Designing a nanobody against Lactococcus lysozyme

The target is lysozyme from Lactococcus: MKVGTKGLNLIKEYEGCRLTAYDIGDGMITIGWGHAESKSSTSLVAGVTTWSQAKADAQLVSDLVSYENAVSGFFTRSFNQSQFDALVSFAYNLGGGVFDKYGWSRTASDSWICSQMILYV

The starting binder is a nanobody, numbered sequentially along its chain: EVQLAESGGGLVEPGGSLRLSCAASGRTSSIIVMGWGRQAPGKQRELVATINSRGLTAYVDSVKGRFTISRDNAKNTVYLQMNSLKPEDTAVYYCNAAYKDRGGGLDLSWGQGTQVTVSS

The predicted pose of the binder on its target:
């Protein structure tokens, strides 16, 4: 399952987009809609590398694949599009391992999931 | 960078009550949520109760109406009041905290655990 247009827009609203690479001192170089690469392995150069808006948008879709896989691979139940988008956004903000690390159930109910997510807002 | 210390576990008869405490230290201002998980022998750890700084709570269904999580923000301490205890509640109870690390990401801390045993 893939994030829908409404979910993409929500993630973009939260992340903000910068088209020139930057460094906030976390060991990563960041560009676009929050795309980050390790300083030790990246060709991105803070203050120098630039992307078009189209490149930033394409990279976000590509970056979301691992989080989409994290949601689909962890849960053994199905979700509607809105639920799936919310879970991918949650994993994107907190890390793809959040469900396993925090001990969520693979069959967690809608109400339980909502009650957990609202705690982080 | 957040350390957690649990206390209050013990042996209790079915129907009895216990109150667990968990004190947080270190970078406590960065804590977003605190809570309790438990792990019974041969089972995976499950999240039992969670509370945020505004006092919103969440519980696993099996403890709703019996367990109450509460927070003393001044002491950076959370409590789990466990009433109407059942043998099925027997587990090691672990305090947890989710907090923002210095890079803005999320980290999780778990305490060392406190044993709760419910048996006659």
């Amino acid at each position: 399952m893939k994030v829908g247009t409404k979910g993409l827009n929500l993630i973009k609203e939260y992340e903000g987009c910068r088209l020139t690479a930057y460094d906030i001192g976390d060991g990563m170089i960041t560009i676009g809609w929050g795309h980050a690469e390790s300083k030790s392995s990246t060709s991105l150069v803070a203050g120098v590398t630039t992307w078009s808006q189209a490149k930033a948008d394409a990279q976000l879709v590509s970056d979301l694949v691992s989080y989409e896989n994290a949601v689909s691979g962890f849960f053994t139940r199905s979700f509607n599009q809105s639920q799936f988008d919310a879970l991918v956004s949650f994993a994107y903000n907190l890390g793809g391992g959040v469900f396993d690390k925090y001990g969520w159930s693979r069959t967690a109910s809608d109400s339980w999931i909502c009650s957990q997510m609202i705690l982080y807002v | 960078e957040v350390q957690l210390a649990e206390s209050g576990g013990g042996l209790v008869e079915p129907g009895g009550s216990l109150r667990l405490s968990c004190a947080a230290s270190g970078r406590t201002s960065s804590i977003i949520v605190m809570g309790w998980g438990r792990q019974a022998p041969g089972k995976q750890r499950e999240l039992v109760a969670t509370i945020n700084s505004r006092g919103l709570t969440a519980y696993v269904d099996s403890v709703k109406g019996r367990f109450t999580i509460s927070r003393d923000n001044a002491k950076n301490t959370v409590y789990l009041q466990m009433n109407s205890l059942k043998p099925e509640d027997t587990a090691v109870y672990y305090c947890n905290a989710a907090y923002k690390d210095r890079g803005g990401g999320l980290d999780l801390s778990w305490g060392q655990g406190t044993q709760v045993t419910v048996s006659s």

All structures and effects on binding here are computed predictions, not measurements.

The first round changes the binder's N to L at position 52 (CDR2) and L to F at 106 (CDR3). N52 packs against target L119 and hydrogen-bonds to its backbone, while L106 touches target L94. The predicted outcome is a large decline in binding. No reliable pose emerges. Leucine's side chain cannot make that hydrogen bond, though the bulkier phenylalanine may also be responsible.

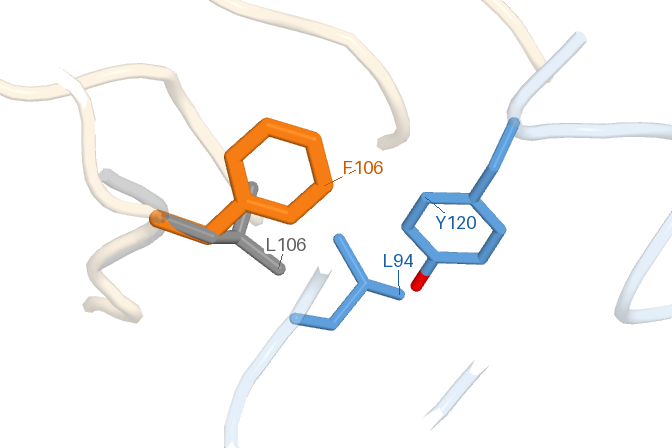
L to F at binder position 106, overlaid near target L94 and Y120, with the old side chain gray, the new orange and target residues blue. Dashes in these pictures mark polar contacts in a single prediction; the description keeps to bonds found in a majority of the models.

Again from the starting design, L becomes I at position 108, a CDR3 residue lying against target K101 and Y102. The prediction is that this strengthens binding, and the change is kept. Isoleucine touches the same residues, so contacts alone do not explain the gain.

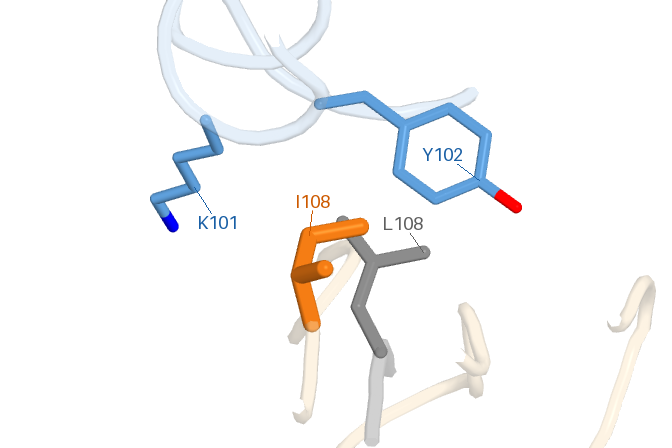
L to I at position 108, with target K101 and Y102.

Next come V to A at position 33 (CDR1), T to W at 50 and Y to L at 59 (both CDR2). V33 meets target Y102, L119 and Y120, T50 bonds to target Q116 and touches L119, and Y59 grazes target W112. This binder is expected to attach far less firmly than the best design so far. Its placement is uncertain, perhaps because alanine leaves a gap or tryptophan crowds the interface.

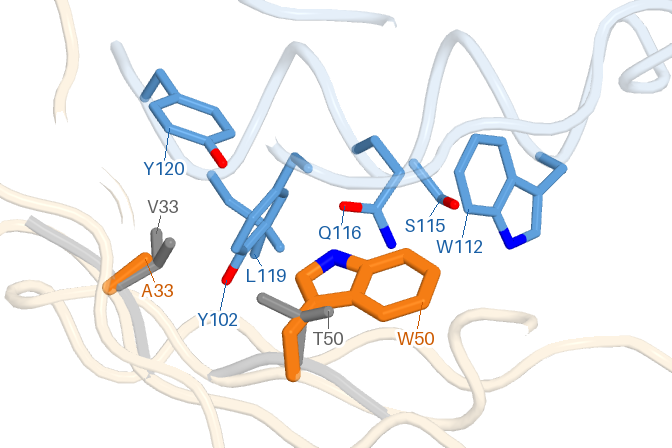
Changes at positions 33 and 50, overlaid near target Y102, Q116, L119 and Y120.

The fourth round tries V to I at position 33, M to W at 34 and A to T at 58. Beside V33, M34 brushes target Y102, while A58 in CDR2 rests on target S115. These changes should make predicted binding much weaker. No dependable pose results. All three add bulk, so crowding is plausible.

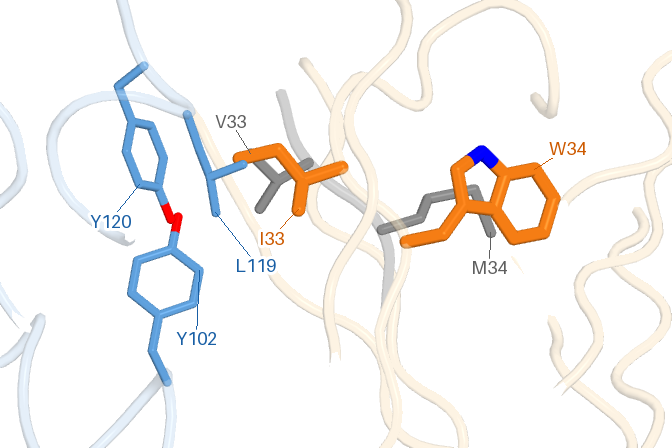
Changes at positions 33 and 34, with target Y102, L119 and Y120.

I now becomes T at position 32 (CDR1), and R becomes L at 54 (CDR2). I32 packs against target Y120, and R54 hydrogen-bonds to the backbone of target V121. The computed effect, against the best design so far, is reduced binding. Neither replacement holds a steady contact. Binder L106 reaches Y120, but binder V33 and N96 lose target Y102, suggesting that the disturbance spreads.

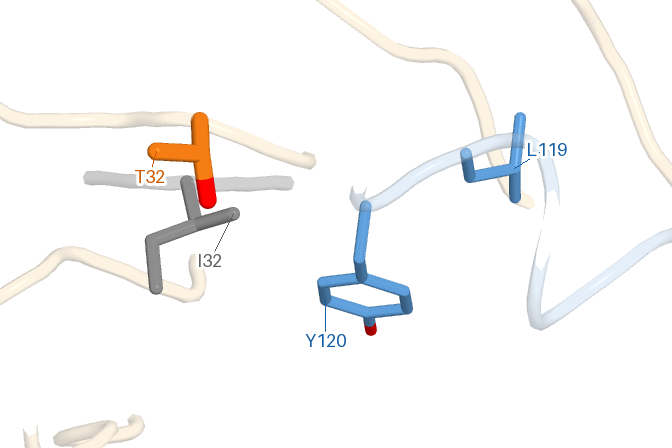
I to T at position 32, with target L119 and Y120.

The sixth round combines R to L at position 54, Y to S at 59 and L to I at 106, whose original residues touch target V121, W112 and L94, respectively. The predicted outcome is a decline. S59 and I106 keep similar contacts, leaving the missing hydrogen bond to V121 as the likeliest cause.

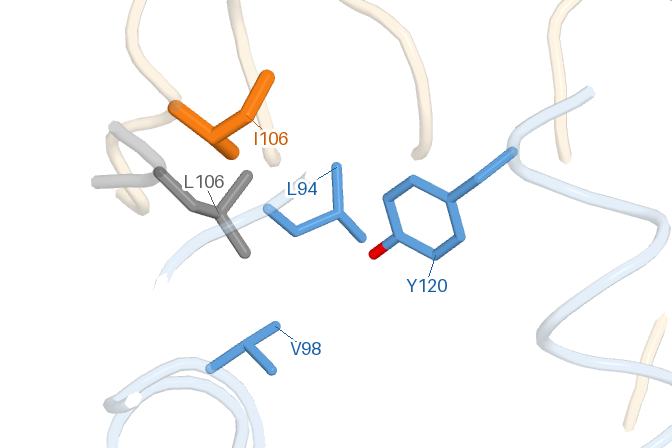
L to I at position 106, with target L94, V98 and Y120.

Another round makes R to G at position 54, T to I at 57 and K to L at 100. R54 bonds to target V121, while T57 and K100 only skim target L119 and N93. The prediction is that binding weakens. G54 and L100 lack steady contacts, and binder T50 loses L119, although binder L47 gains a backbone bond to target G103. Every removal of R54 accompanies a decline, suggesting that its bond matters, though it is never changed alone.

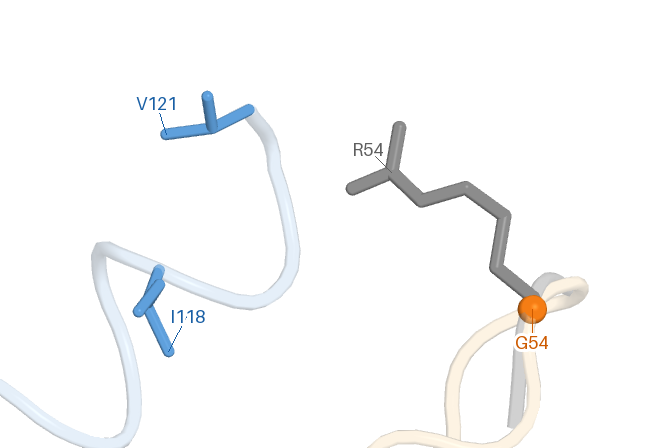
R to G at position 54, with target I118 and V121.

Within CDR3, A becomes D at position 98 and L becomes H at 106. The old residues pack against target Y102 and L94, respectively. This binder is expected to attach more firmly, and both changes are carried forward. D98 hydrogen-bonds to Y102 and also touches target Y120, H106 retains L94, and binder D107 gains a backbone bond to Y102. Binder I32, V33 and T50 give up some packing. A short carboxylate suits a tyrosine hydroxyl, which may explain the gain, but histidine could contribute.

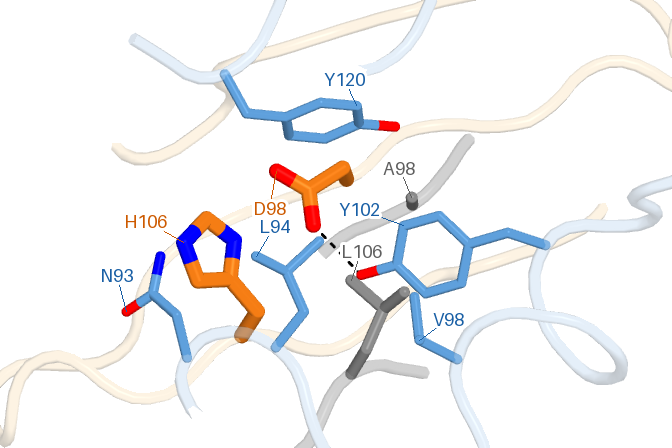
Changes at positions 98 and 106, with target L94, Y102 and Y120.

The ninth round tries V to D at position 33, L to H at 56 (CDR2) and I to V at 108. V33 packs against target L119 and Y120, L56 against I118 and L119, and I108 against K101 and Y102. Predicted binding should be much weaker. The binder adopts a different pose, with D33 on target G95, H56 on Y14 and V108 on G97 and K101. Polar groups probably suit the hydrophobic patch around L119 poorly.

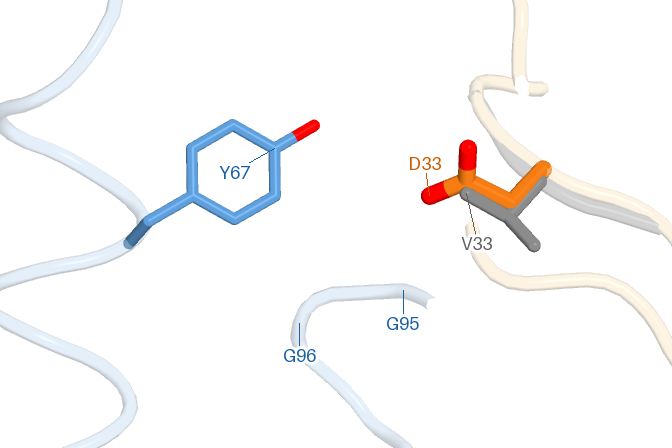
V to D at position 33, overlaid near target Y67, G95 and G96.

Next are Y to G at position 59, D to K at 98 and G to L at 103. Y59 grazes target W112, D98 bonds to target Y102, and binder G103 has no steady partner. The computed effect is a large reduction in binding. No pose is trustworthy. Lysine reverses the charge and cannot accept a hydrogen bond, though moving glycines may also upset the loops.

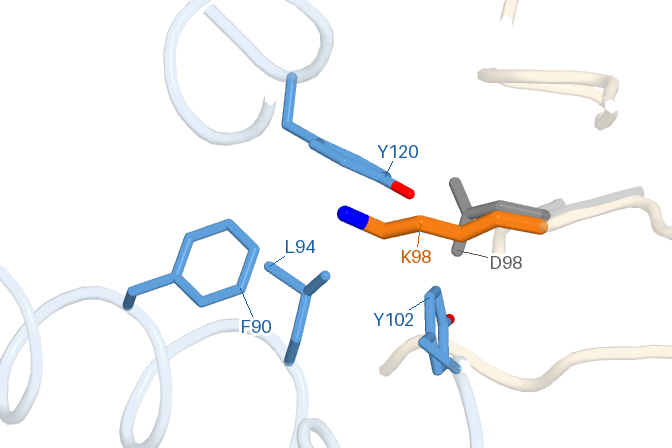
D to K at position 98, overlaid near target L94, Y102 and Y120.

A single change follows, T to W at position 50, where threonine hydrogen-bonds to target Q116. The predicted outcome is a steep decline, with no settled pose. A large indole probably cannot fit against this target helix, which could also account for the third round.

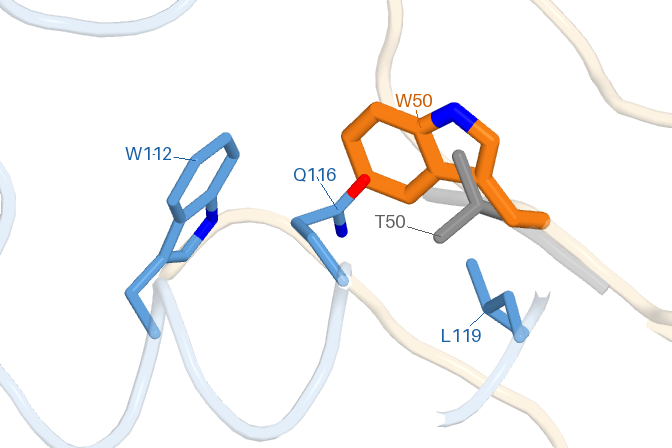
T to W at position 50, with target W112, Q116 and L119.

The twelfth round pairs T to S at position 50, the partner of target Q116, with I to P at 108, which lies on target K101 and Y102. The prediction is that binding weakens greatly. The pose shifts, and S50 only brushes Q116 and L119. P108 keeps its neighbours, but binder D107 and W110 lose hydrogen bonds, despite new ones from binder D98 and K100 to target Y120 and Y14. Proline may distort CDR3.

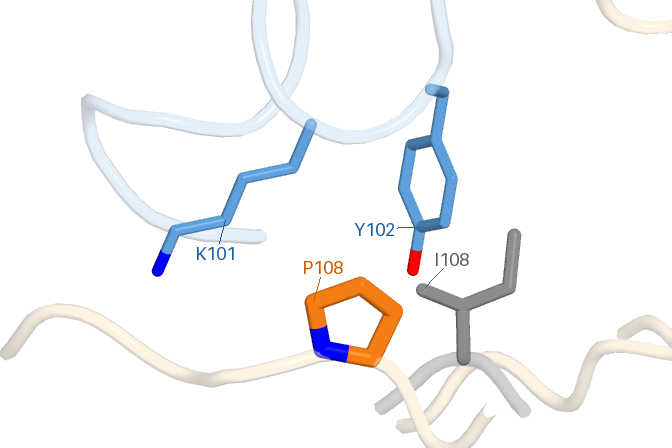
I to P at position 108, with target K101 and Y102.

Now Y becomes W at position 59, at the edge of target W112, and D becomes W at 98, against target Y102 and Y120. This binder is expected to attach far less firmly. W98 spreads over target V98, K101, Y102 and Y120, but the bonds from binder positions 98 and 107 to Y102, and from T50 to Q116, disappear. Extra packing apparently cannot replace them.

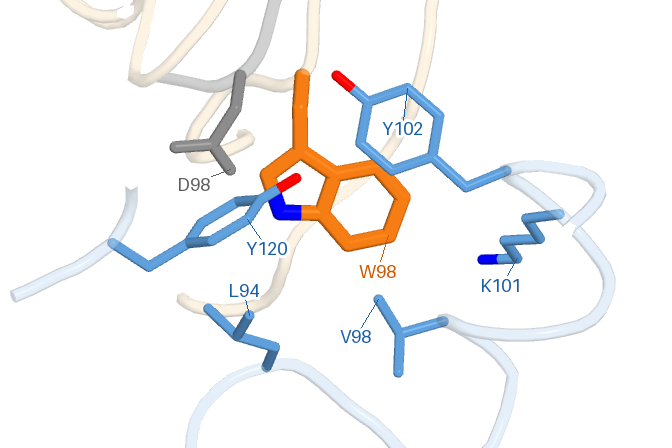
D to W at position 98, with target V98, K101, Y102 and Y120.

The next round makes D to R at position 98, D to S at 107 and I to F at 108. All three original residues contact target Y102, and D107 forms a salt bridge with target K101. Predicted binding should be much weaker. No credible pose is found, plausibly because acidic partners vanish while bulk increases.

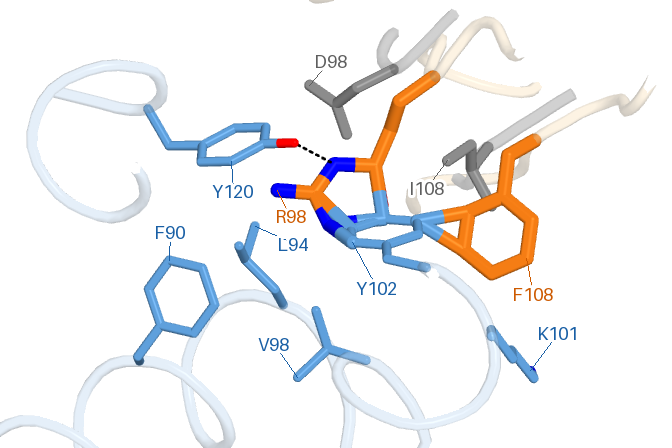
Changes at positions 98 and 108, with target K101, Y102 and Y120.

S then becomes T at position 53, a CDR2 residue without a steady target contact. The computed effect is about neutral, and the change is not kept. Threonine finds no partner either, so its extra methyl group probably matters little.

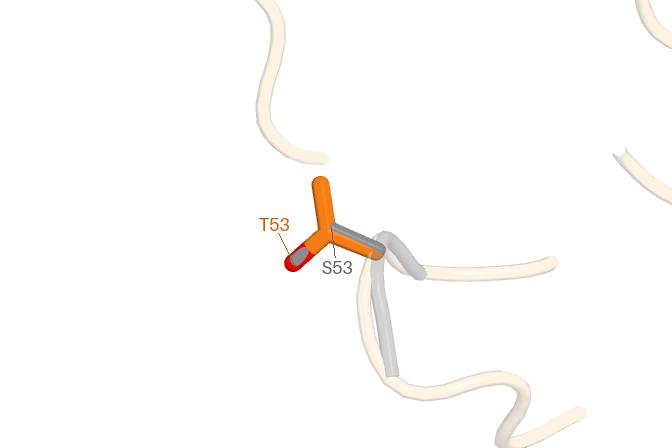
S to T at position 53.

The sixteenth round combines S to T at position 53, A to N at 58 and D to T at 101. Only A58 has a steady contact, with target S115. The predicted outcome is an improvement, and all three changes are kept. N58 hydrogen-bonds to target Q116 and the backbone of W112, and packs against W112 and S115. Binder T50 gains packing on Q116 and L119. The amide, both donor and acceptor, is the likeliest cause, although T101 could help indirectly.

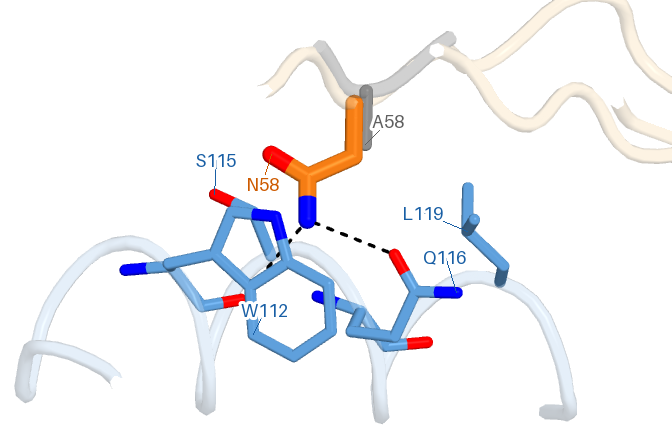
A to N at position 58, with target W112, S115, Q116 and L119.

D next becomes Q at position 98, where aspartate bonds to target Y102 and touches Y120. The prediction is that binding weakens sharply, with no reliable pose. Glutamine is polar but longer and uncharged. Since alanine is tolerated here and every larger replacement fares badly, space is probably limited.

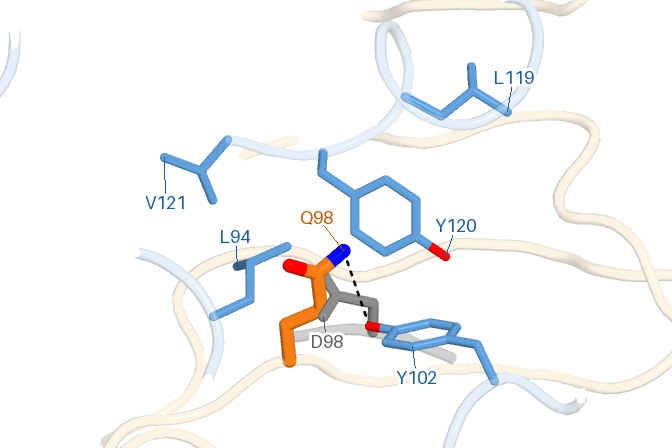
D to Q at position 98, with target L94, Y102 and Y120.

Another round tries V to L at position 33, N to I at 58 and G to D at 103. V33 packs against target L119 and Y120, N58 bonds to target W112 and Q116, and binder G103 skims target D26. This binder is expected to attach far less firmly. Its placement is uncertain. Isoleucine cannot reproduce the amide's bonds, and the new aspartate may repel D26.

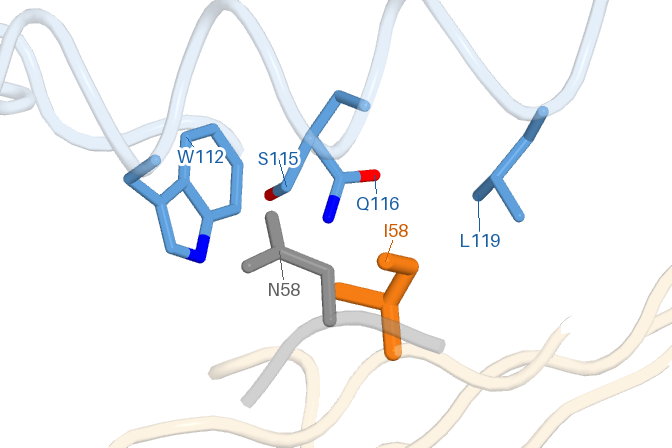
N to I at position 58, with target W112, S115 and Q116.

The best design comes from the sixteenth round and carries T53, N58, D98, T101, H106 and I108. Its interface is confidently modelled, and its predicted binding is far better than at the start: EVQLAESGGGLVEPGGSLRLSCAASGRTSSIIVMGWGRQAPGKQRELVATINTRGLTNYVDSVKGRFTISRDNAKNTVYLQMNSLKPEDTAVYYCNADYKTRGGGHDISWGQGTQVTVSS

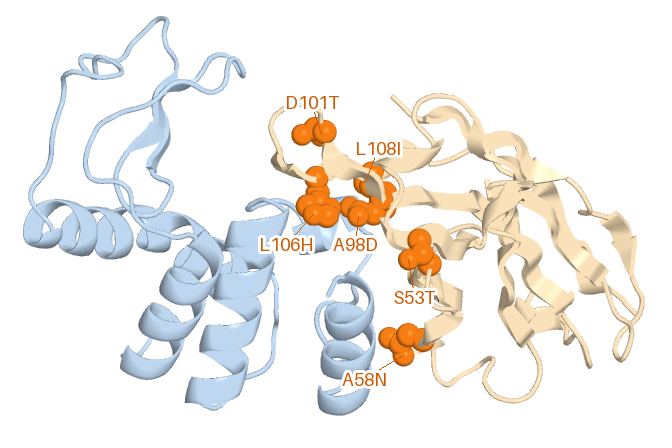
The final complex, with the target pale blue, the binder pale orange and changed side chains as orange spheres.

The predictions favor a binder that surrounds target K101 and Y102 with a short acidic residue at position 98, a salt-bridging D107, and packing from I108 and framework residues L47 and W110. Nearby, binder H106 covers target L94. Along target W112 to V121, they favor compact hydrogen-bonding side chains at binder positions 50, 52 and 58, arginine at 54 for the V121 backbone, and valine at 33 against L119 and Y120.

The clearest things to avoid are tryptophan at position 50 and a longer side chain at 98. Replacing V33 or R54, or putting proline at 108, also looks unfavorable, though only tested alongside other changes. Overall, the predictions favor well-placed hydrogen bonds and snug packing over added bulk.